Redesigning an antibody Fv against an aryl-sulfate sulfotransferase

The target is an aryl-sulfate sulfotransferase from Pseudomonadota, possibly one domain of the full protein.

Target sequence: MCQIFTSAAPDLYASRARAIRLSGVATSLRLENIYWQALEEIGARDGLSVPQLVSRLHDELEQAGTLGDRANFTSFLRVTCTRYLQLQLQGLIPASPEVPIRTLDASAVLAGERRHAQRRQDKCSSRMDAARAA

Starting design, an antibody Fv with each chain numbered sequentially from its first residue: VH: EVQLLESGGGLVQPGGSLRLSCAASGFTSSRDSMSWVRQAPGKGLEWVSAIFGTLLRTYYADSVKGRFTISRDNSKNTLYLQMNSLRAEDTAVYYCVKRPVYEENRKLKEKQSWGRGTTVTVSS VL: QSVLTQPPSVSEAPGQRVTIACSGSSSNIGANPVSWYQQLPGKAPTLLIYYNDQRPSGVSDRFSGSKSGTSASLAISGLQSEDEADYYCAAVDNSTNLSVFGGGTKVTVL

Predicted starting complex, target first:
């Protein structure tokens, strides 16, 4: 098992900084190349370059009032990439890039994601209930 | 303008193998999603395989799963389809298809491009 | 058997309107955008309609697409001899994450 993970191509986790305008300010964001590759795929599905995608995600977080500092935003970007892949594995969004993300029913996708998270919570609750009964 | 040229088709016996190539020219980006579509003589279109995006994820029709392998060499702008254990049912014209790249909320900048096709005949 | 169902052929006189039905399910047309392809005799297919009803640059407004529920329709108004071709609908199927085509419809101009 360890060889699968330790033999990853070094370029995948090499980091790169890119200059992207966020809220009118040129900002340097540093991410590992595997995340830049994932953002490129996500953006391409909706006809956006990576800078355009990132800027729009930043604007949407600002409008929702959930954006913290820049360190929180880079964490959000990495989580977004991982969540994108997880939603595909869960069958909640199509893997095919022919299906734009903007055409998906966000409420349905989010509801499905919550159901998967609830299954995890139910497993934890069952263990706690069993411990109490003992 | 993006141009796609398939090659590697031919006559092969059942159980044989062929490797199809699709050379792309006329663009600088190398990470577009690409696919193979086939059309048996007098029949409709069938999606065969695709390789998507910069993560190089691959998909196969059930009829070819385990026998065909799609791959891409981005440094050469070339798409490949390795076809093993060929059957008479695989006889078709095989088209290379480049998926469109959307540009910045505009209409399709590049139309979905299809090659002219390469013919595979599986017969003894 | 194609996953999406189309009539095998339709025909009409020049200048008239034809429609081509494409019937699918909740896992494909009901969930995802529909594309239409035109294949002229002896030629490779070309994209005619994407995202249910959008025309690529250079496609005549005589071609229109629509989608309702699990069905889609392509309409050709002002039918011309140059429109004689096979027409295919396509959509991603969520149950398999694969693109699927209809069986194709041959349009004949009488």
């Amino acid at each position: 098992m360890c060889q699968i993970f330790t033999s990853a191509a070094p370029d995948l986790y090499a980091s790169r900084a890119r200059a992207i305008r966020l809220s009118g300010v040129a900002t340097s964001l540093r991410l590992e190349n595997i995340y830049w590759q994932a953002l490129e795929e996500i953006g391409a599905r909706d006809g956006l370059s990576v800078p355009q995608l990132v800027s729009r995600l930043h604007d949407e977080l600002e409008q929702a009032g959930t954006l913290g500092d820049r360190a929180n935003f880079t964490s959000f970007l990495r989580v977004t990439c991982t969540r994108y892949l997880q939603l595909q594995l869960q069958g909640l969004i199509p893997a095919s890039p022919e299906v734009p993300i903007r055409t998906l029913d966000a409420s349905a996708v989010l509801a499905g994601e919550r159901r998967h998270a609830q299954r995890r919570q139910d497993k934890c609750s069952s263990r706690m209930d069993a411990a109490r009964a003992a | 303008e993006v141009q796609l040229l398939e090659s590697g088709g031919g006559l092969v016996q059942p159980g044989g193998s062929l490797r199809l190539s699709c050379a792309a020219s006329g663009f600088t980006s190398s990470r577009d999603s690409m696919s193979w579509v086939r059309q048996a003589p007098g029949k409709g279109l069938e999606w065969v395989s695709a390789i998507f995006g910069t993560l190089l994820r691959t998909y196969y029709a059930d009829s070819v799963k385990g026998r065909f392998t799609i791959s891409r060499d981005n440094s050469k702008n070339t798409l490949y389809l390795q076809m093993n254990s060929l059957r008479a049912e695989d006889t078709a014209v095989y088209y290379c298809v480049k998926r469109p790249v959307y540009e910045e909320n505009r209409k399709l900048k590049e139309k979905q491009s299809w090659g002219r096709g390469t013919t595979v005949t599986v017969s003894s | 058997q194609s996953v999406l169902t189309q009539p095998p052929s339709v025909s009409e006189a020049p200048g008239q309107r034809v429609t081509i039905a494409c019937s699918g399910s909740s896992s494909n047309i009901g969930a995802n955008p529909v594309s239409w392809y035109q294949q002229l005799p002896g030629k490779a297919p070309t994209l005619l309609i994407y995202y249910n009803d959008q025309r690529p640059s250079g496609v005549s407004d005589r071609f229109s697409g629509s989608k309702s529920g699990t069905s889609a329709s392509l309409a050709i108004s002002g039918l011309q001899s140059e429109d004689e071709a096979d027409y295919y609908c396509a959509a991603v199927d969520n149950s398999t994450n694969l693109s699927v085509f209809g069986g194709g419809t041959k349009v004949t101009v009488l």

Every structure here is a computed model, and every verdict on binding is read from such models rather than measured.

The first round pairs heavy-chain T54R with light-chain S99E. In the starting design, the template for now, heavy-chain Thr54 sits in CDR-H2, where its side chain hydrogen-bonds to the backbone of target Gln37 and lies against Gln37 and Glu40. Light-chain Ser99, in CDR-L3, hydrogen-bonds to target Glu98. With T54R/S99E introduced, the predicted affinity of the binder for the target falls, and the template stays as it was. The model finds no clear placement for either new side chain. One likely problem is light-chain Glu99, which puts a negative charge where the partner, Glu98, is already negative.

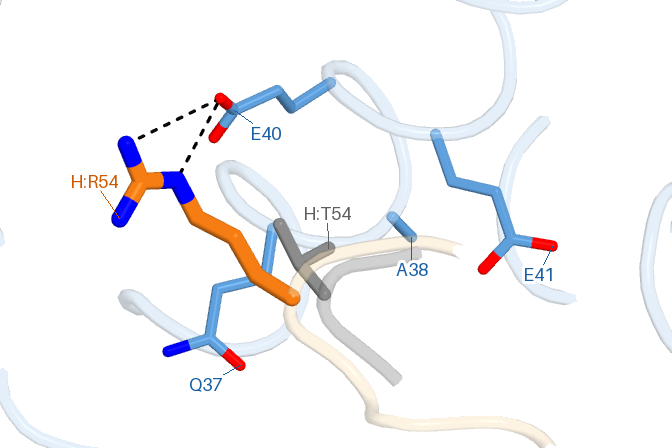
Heavy-chain T54R, with the old side chain in gray, the new one in orange and target residues Gln37, Ala38, Glu40 and Glu41 in blue. Here and below, any dashes link polar atoms that lie close in one sampled model; a bond that most other predictions lack is treated as absent in the text.

The next round combines heavy-chain L55Y/R57I with light-chain N97Y. In CDR-H2, heavy-chain Leu55 rests on target Gln37, Ala38 and Glu41, while Arg57 forms a salt bridge with Glu41 and a hydrogen bond to Gln88. Light-chain Asn97, in CDR-L3, hydrogen-bonds through its side chain to the backbone of Ala95. Here is the call for L55Y/R57I/N97Y: predicted binding is down, so none of the three is kept. The new contacts are not resolved. Ile57 has no charge, so it cannot replace the salt bridge to Glu41, which probably hurts.

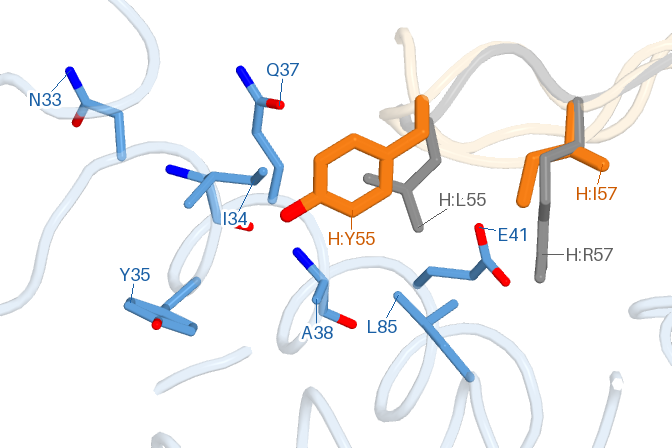
Heavy-chain R57I and L55Y laid onto the earlier design's pose, near target residues Asn33, Ile34, Tyr35, Gln37, Ala38, Glu41 and Leu85.

Now heavy-chain L55N joins light-chain P33G. Leu55 has the same three target neighbors as before, and light-chain Pro33, in CDR-L1, only grazes target Val99, Pro100 and Thr103. Relative to the template, the predicted affinity of the L55N/P33G binder is lowered, and the template carries on unchanged. Neither new residue settles into a dependable position. Asn is shorter and more polar than Leu, so it probably offers less nonpolar surface to Ala38.

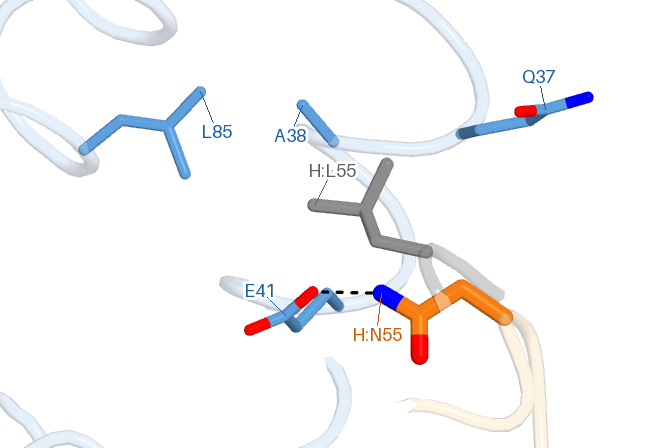
Heavy-chain L55N, near target residues Gln37, Ala38, Glu41 and Leu85.

This round makes heavy-chain S33E/T54Y together with light-chain N97M. Heavy-chain Ser33, in CDR-H1, lightly touches target Pro97; Thr54 has its hydrogen bond to the Gln37 backbone, and light-chain Asn97 has its own to the Ala95 backbone. The modeled complex suggests that S33E/T54Y/N97M loosens binding to the target, and the template is retained. The new side chains cannot be placed with confidence. Glu33 may be part of the trouble, since it brings a negative charge close to Pro97, whose neighbor in the target chain is Glu98.

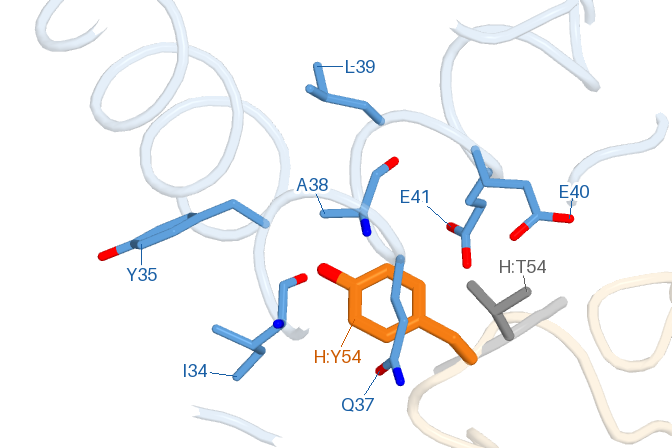
Heavy-chain T54Y laid onto the earlier design's pose, near target residues Ile34, Tyr35, Gln37, Ala38, Leu39, Glu40 and Glu41.

Next come heavy-chain R57N/E104D and light-chain N32Q. Arg57 holds target Glu41 and Gln88; heavy-chain Glu104, in CDR-H3, lies against Gln52; light-chain Asn32, in CDR-L1, rests on Val99. The R57N/E104D/N32Q variant is predicted to be a worse binder than the template, and its substitutions are dropped. Its contacts stay uncertain. Asn57, like the Ile tried there earlier, has no positive charge to offer Glu41, which is a plausible part of the loss.

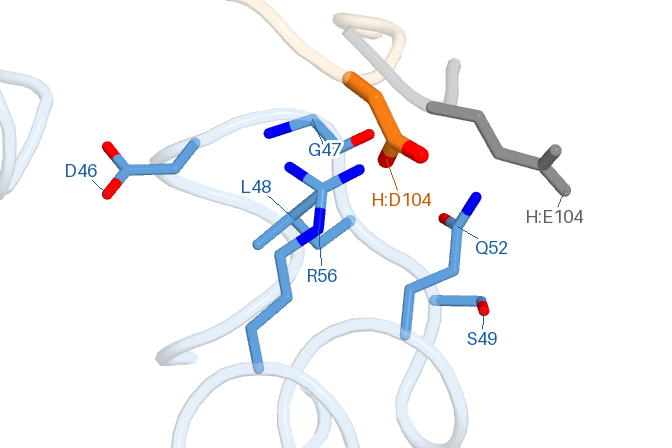
Heavy-chain E104D laid onto the earlier design's pose, near target residues Asp46, Gly47, Leu48, Ser49, Gln52 and Arg56.

Two heavy-chain substitutions follow, L55V/E103S. Leu55 covers target Gln37, Ala38 and Glu41, and Glu103, in CDR-H3, makes slight contact with Gly47. The L55V/E103S variant loses predicted affinity, leaving the template in place. No reliable new contacts emerge. Val is nonpolar like Leu but smaller, so it may cover less of the target.

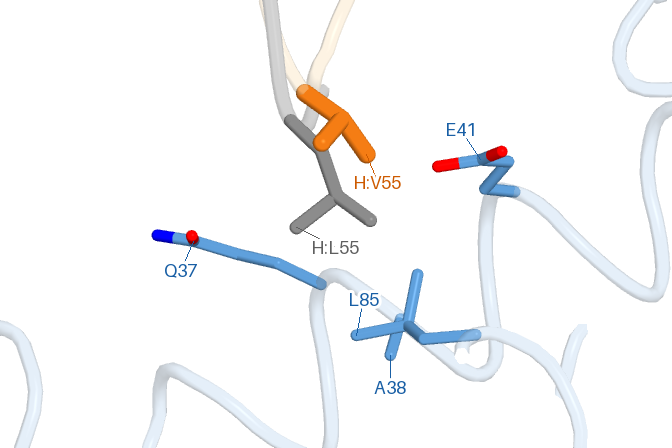
Heavy-chain L55V, near target residues Gln37, Ala38, Glu41 and Leu85.

Heavy-chain Y102Q/E103S is then combined with light-chain N97D. Heavy-chain Tyr102, in CDR-H3, sits on target Gly47, which Glu103 also brushes; light-chain Asn97 hydrogen-bonds to the Ala95 backbone. With Y102Q/E103S/N97D in place, predicted affinity falls and the template stands. The model is unsure where the replacements go. Gln102 lacks the aromatic ring that Tyr102 lays on Gly47, a possible contributor.

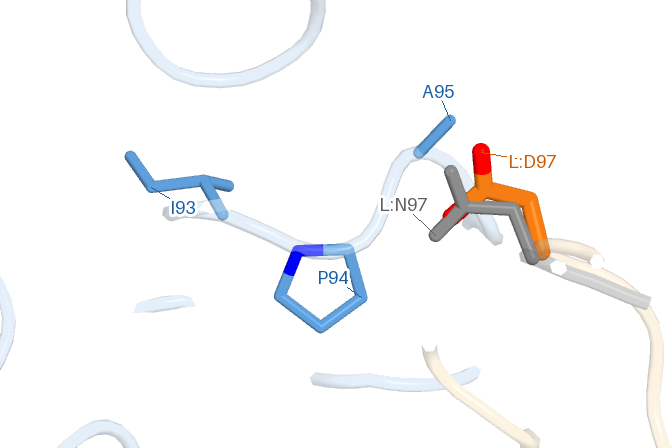
Light-chain N97D, near target residues Ile93, Pro94 and Ala95.

The following round brings heavy-chain E103Y/N105H and, again, light-chain N97Y. Glu103 only skims target Gly47, heavy-chain Asn105 in CDR-H3 has no steady target contact, and light-chain Asn97 keeps its bond to the Ala95 backbone. The call for E103Y/N105H/N97Y is that predicted binding is down; the template does not change. With no trustworthy positions for the new side chains, the contacts do not explain the result, though Tyr97 is much bulkier than Asn and may fit poorly beside Ala95.

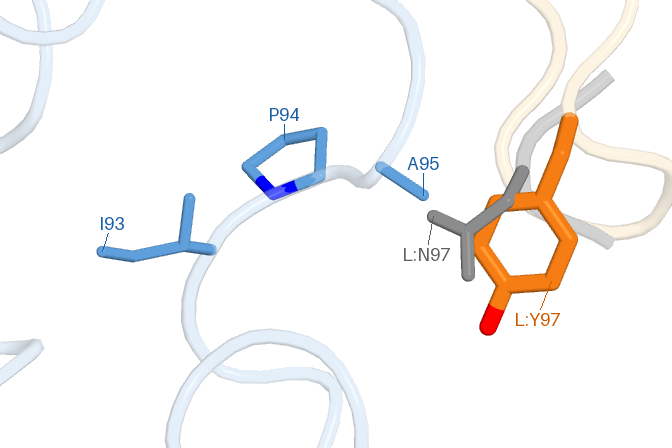
Light-chain N97Y, near target residues Ile93, Pro94 and Ala95.

Consider heavy-chain F52Q with light-chain N32D. Heavy-chain Phe52, in CDR-H2, lies on target Ser96 and Pro97, and light-chain Asn32 on Val99. Relative to the template, the F52Q/N32D binder has lower predicted affinity, and neither substitution is adopted. The new arrangement is not well defined. Gln is polar and has no ring, so it probably suits Pro97 less well than Phe does.

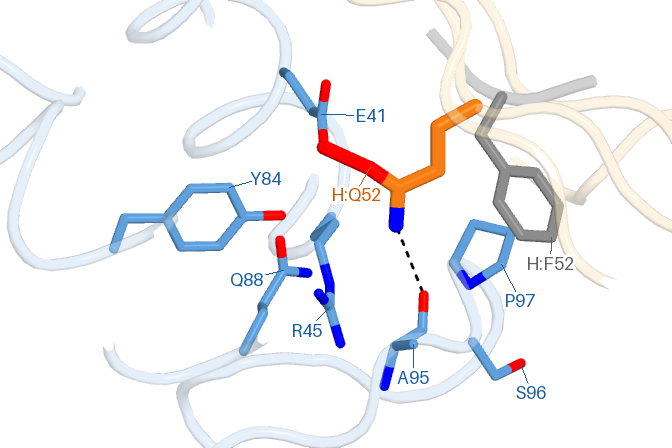
Heavy-chain F52Q, near target residues Glu41, Arg45, Tyr84, Gln88, Ala95, Ser96 and Pro97.

Three neighbors in CDR-H2 change next: heavy-chain F52H/G53K/L55K. Phe52 touches target Ser96 and Pro97, Gly53 has no steady contact, and Leu55 meets Gln37, Ala38 and Glu41. The modeled complex suggests that F52H/G53K/L55K loosens binding to the target, so the template remains. None of the three new residues finds a clear home. His52, though aromatic, is smaller and more polar than Phe, which may weaken the contact with Pro97.

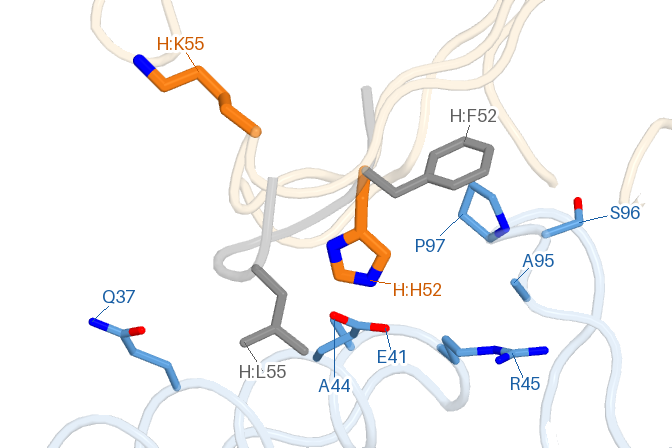
Heavy-chain F52H and L55K, near target residues Gln37, Glu41, Ala44, Arg45, Ala95, Ser96 and Pro97.

Heavy-chain T54V/P100A comes next. Thr54 hydrogen-bonds to the Gln37 backbone and touches target Gln37 and Glu40, while Pro100, in CDR-H3, has no steady target contact. The T54V/P100A variant is predicted to be a far better binder than the template, and both substitutions are carried forward. Neither Val54 nor Ala100 steadily touches the target. Instead the whole pose shifts: the heavy-chain Arg31 side chain hydrogen-bonds to the Leu48 backbone, Arg57 now also lies on Pro97, and Val101 meets Asp46. Heavy-chain Tyr59 leaves Ala95, and light-chain Asn97 gives up its hydrogen bond there. The gain probably comes from the new pose, but the contacts do not show which substitution causes the shift.

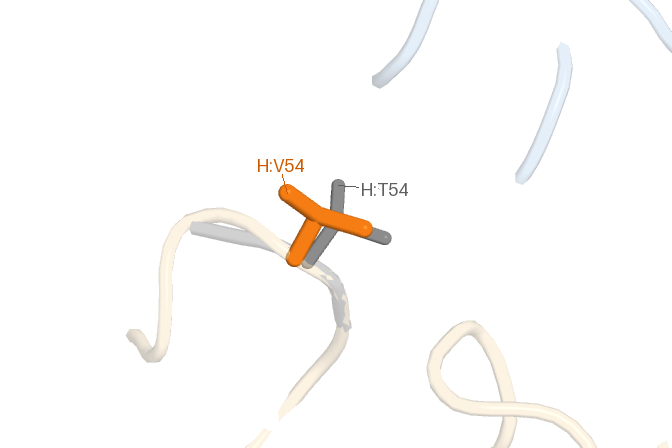
Heavy-chain T54V, with the old binder laid onto the new pose and no target residue close enough to be drawn.

On this new template, heavy-chain S33R/E103D is tried. Ser33 now lightly touches target Glu98, and Glu103 forms salt bridges with Arg56 and Arg102. The S33R/E103D variant loses a large amount of predicted affinity, and the template holds. The new contacts are unclear. Asp103 keeps the negative charge on a shorter side chain, so it may not reach both arginines.

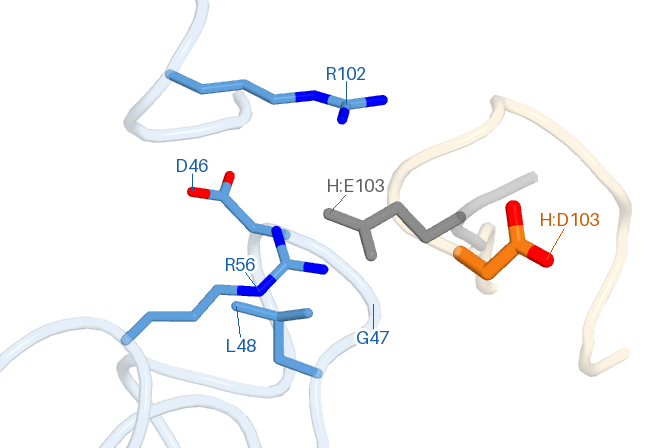
Heavy-chain E103D, near target residues Asp46, Gly47, Leu48, Arg56 and Arg102.

Heavy-chain L55R/R106S follows. Leu55 now rests on target Glu41 alone, and Arg106, in CDR-H3, lies against Arg56 despite their like charges. With L55R/R106S introduced, predicted affinity holds steady, and the template is not replaced. Arg55 stays on Glu41 and adds a salt bridge to it, while Ser106 just grazes Arg102. The new salt bridge may be offset by the contact lost at position 106.

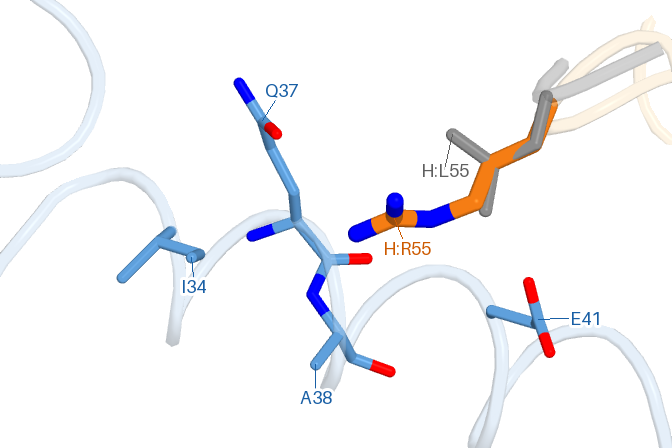
Heavy-chain L55R, near target residues Ile34, Gln37, Ala38 and Glu41.

Heavy-chain S30D/L55M/T58I is next. Leu55 touches target Glu41, whereas Ser30 in CDR-H1 and Thr58 in CDR-H2 have no steady target contact. Here the call is that predicted binding is up, and all three substitutions join the template. Met55 reaches Ala38 as well as Glu41; Asp30 and Ile58 still touch nothing steadily. Elsewhere, the heavy-chain Arg31 side chain hydrogen-bonds to the Glu40 backbone, Arg57 lies on Glu41, and the backbone of Arg106 hydrogen-bonds to Arg102. Heavy-chain Val101 leaves Asp46, light-chain Asn94 leaves Pro94, and light-chain Asn97 loses a hydrogen bond to the Ser96 backbone. Met's long, nonpolar side chain may help, but the three substitutions cannot be separated.

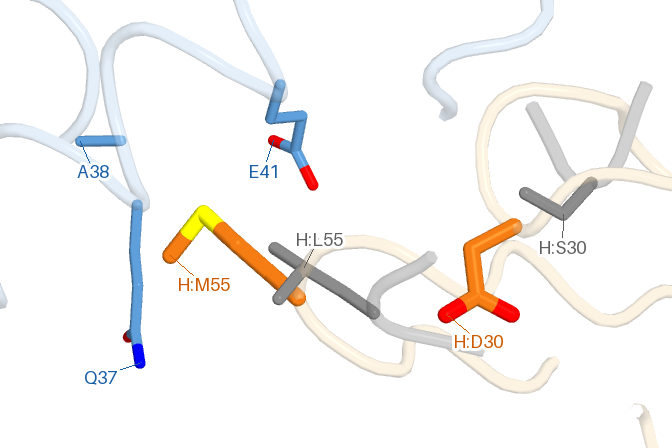
Heavy-chain L55M and S30D, near target residues Gln37, Ala38 and Glu41.

That last variant is the overall best, predicted to bind far better than the starting design. It carries heavy-chain S30D/T54V/L55M/T58I/P100A, with the light chain unchanged.

Best design: VH: EVQLLESGGGLVQPGGSLRLSCAASGFTSDRDSMSWVRQAPGKGLEWVSAIFGVMLRIYYADSVKGRFTISRDNSKNTLYLQMNSLRAEDTAVYYCVKRAVYEENRKLKEKQSWGRGTTVTVSS VL: QSVLTQPPSVSEAPGQRVTIACSGSSSNIGANPVSWYQQLPGKAPTLLIYYNDQRPSGVSDRFSGSKSGTSASLAISGLQSEDEADYYCAAVDNSTNLSVFGGGTKVTVL

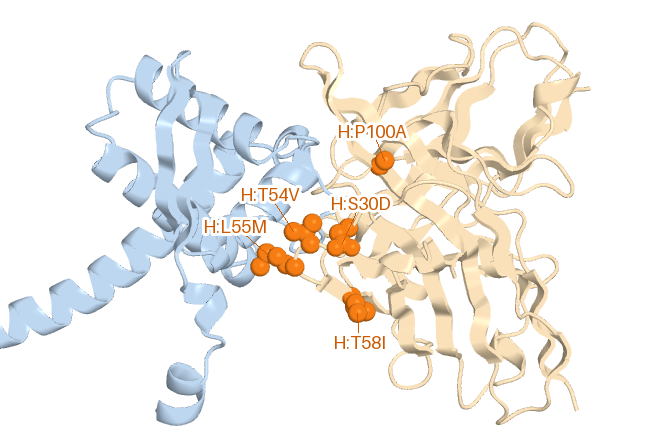
The whole final complex, with the target in pale blue, the binder in pale orange and the side chains that differ from the start as orange spheres.

What does this target want from a binder? The predictions favor a heavy chain that does most of the work, with charges matched to the target's own. Heavy-chain positions 31 and 57 call for a long, positive side chain: in the best model, Arg31 and Arg57 both pair with target Glu41 or its neighbor Glu40, and both rounds that removed Arg57 lost ground. Position 103 calls for Glu, facing Arg56 and Arg102; Ser, Tyr and even Asp all came with losses. Position 52 favors Phe against Pro97, since Gln and His both arrived in weaker variants.

At position 55, a long side chain that can lie along Ala38 and Glu41 looks best. Met came with a gain and Arg with no change, while Tyr, Asn, Val and Lys came with losses. Position 54 seems to accept a small, nonpolar Val, but not the larger Arg or Tyr in the combinations tried. Position 33 is best left as a small Ser, which hydrogen-bonds to Glu98 in the best model. On the light chain, Asn32 and Tyr51 lie on Val99 and Pro100, and replacing Asn32 never helped. Asn97 is less clear: every replacement came with a loss, yet the best model has no steady contact there.

The things to avoid are added negative charge near Glu98, loss of positive charge near Glu41, and polar replacements for Phe52. Because every round changed at least two residues, these are leanings, not proof about any single substitution.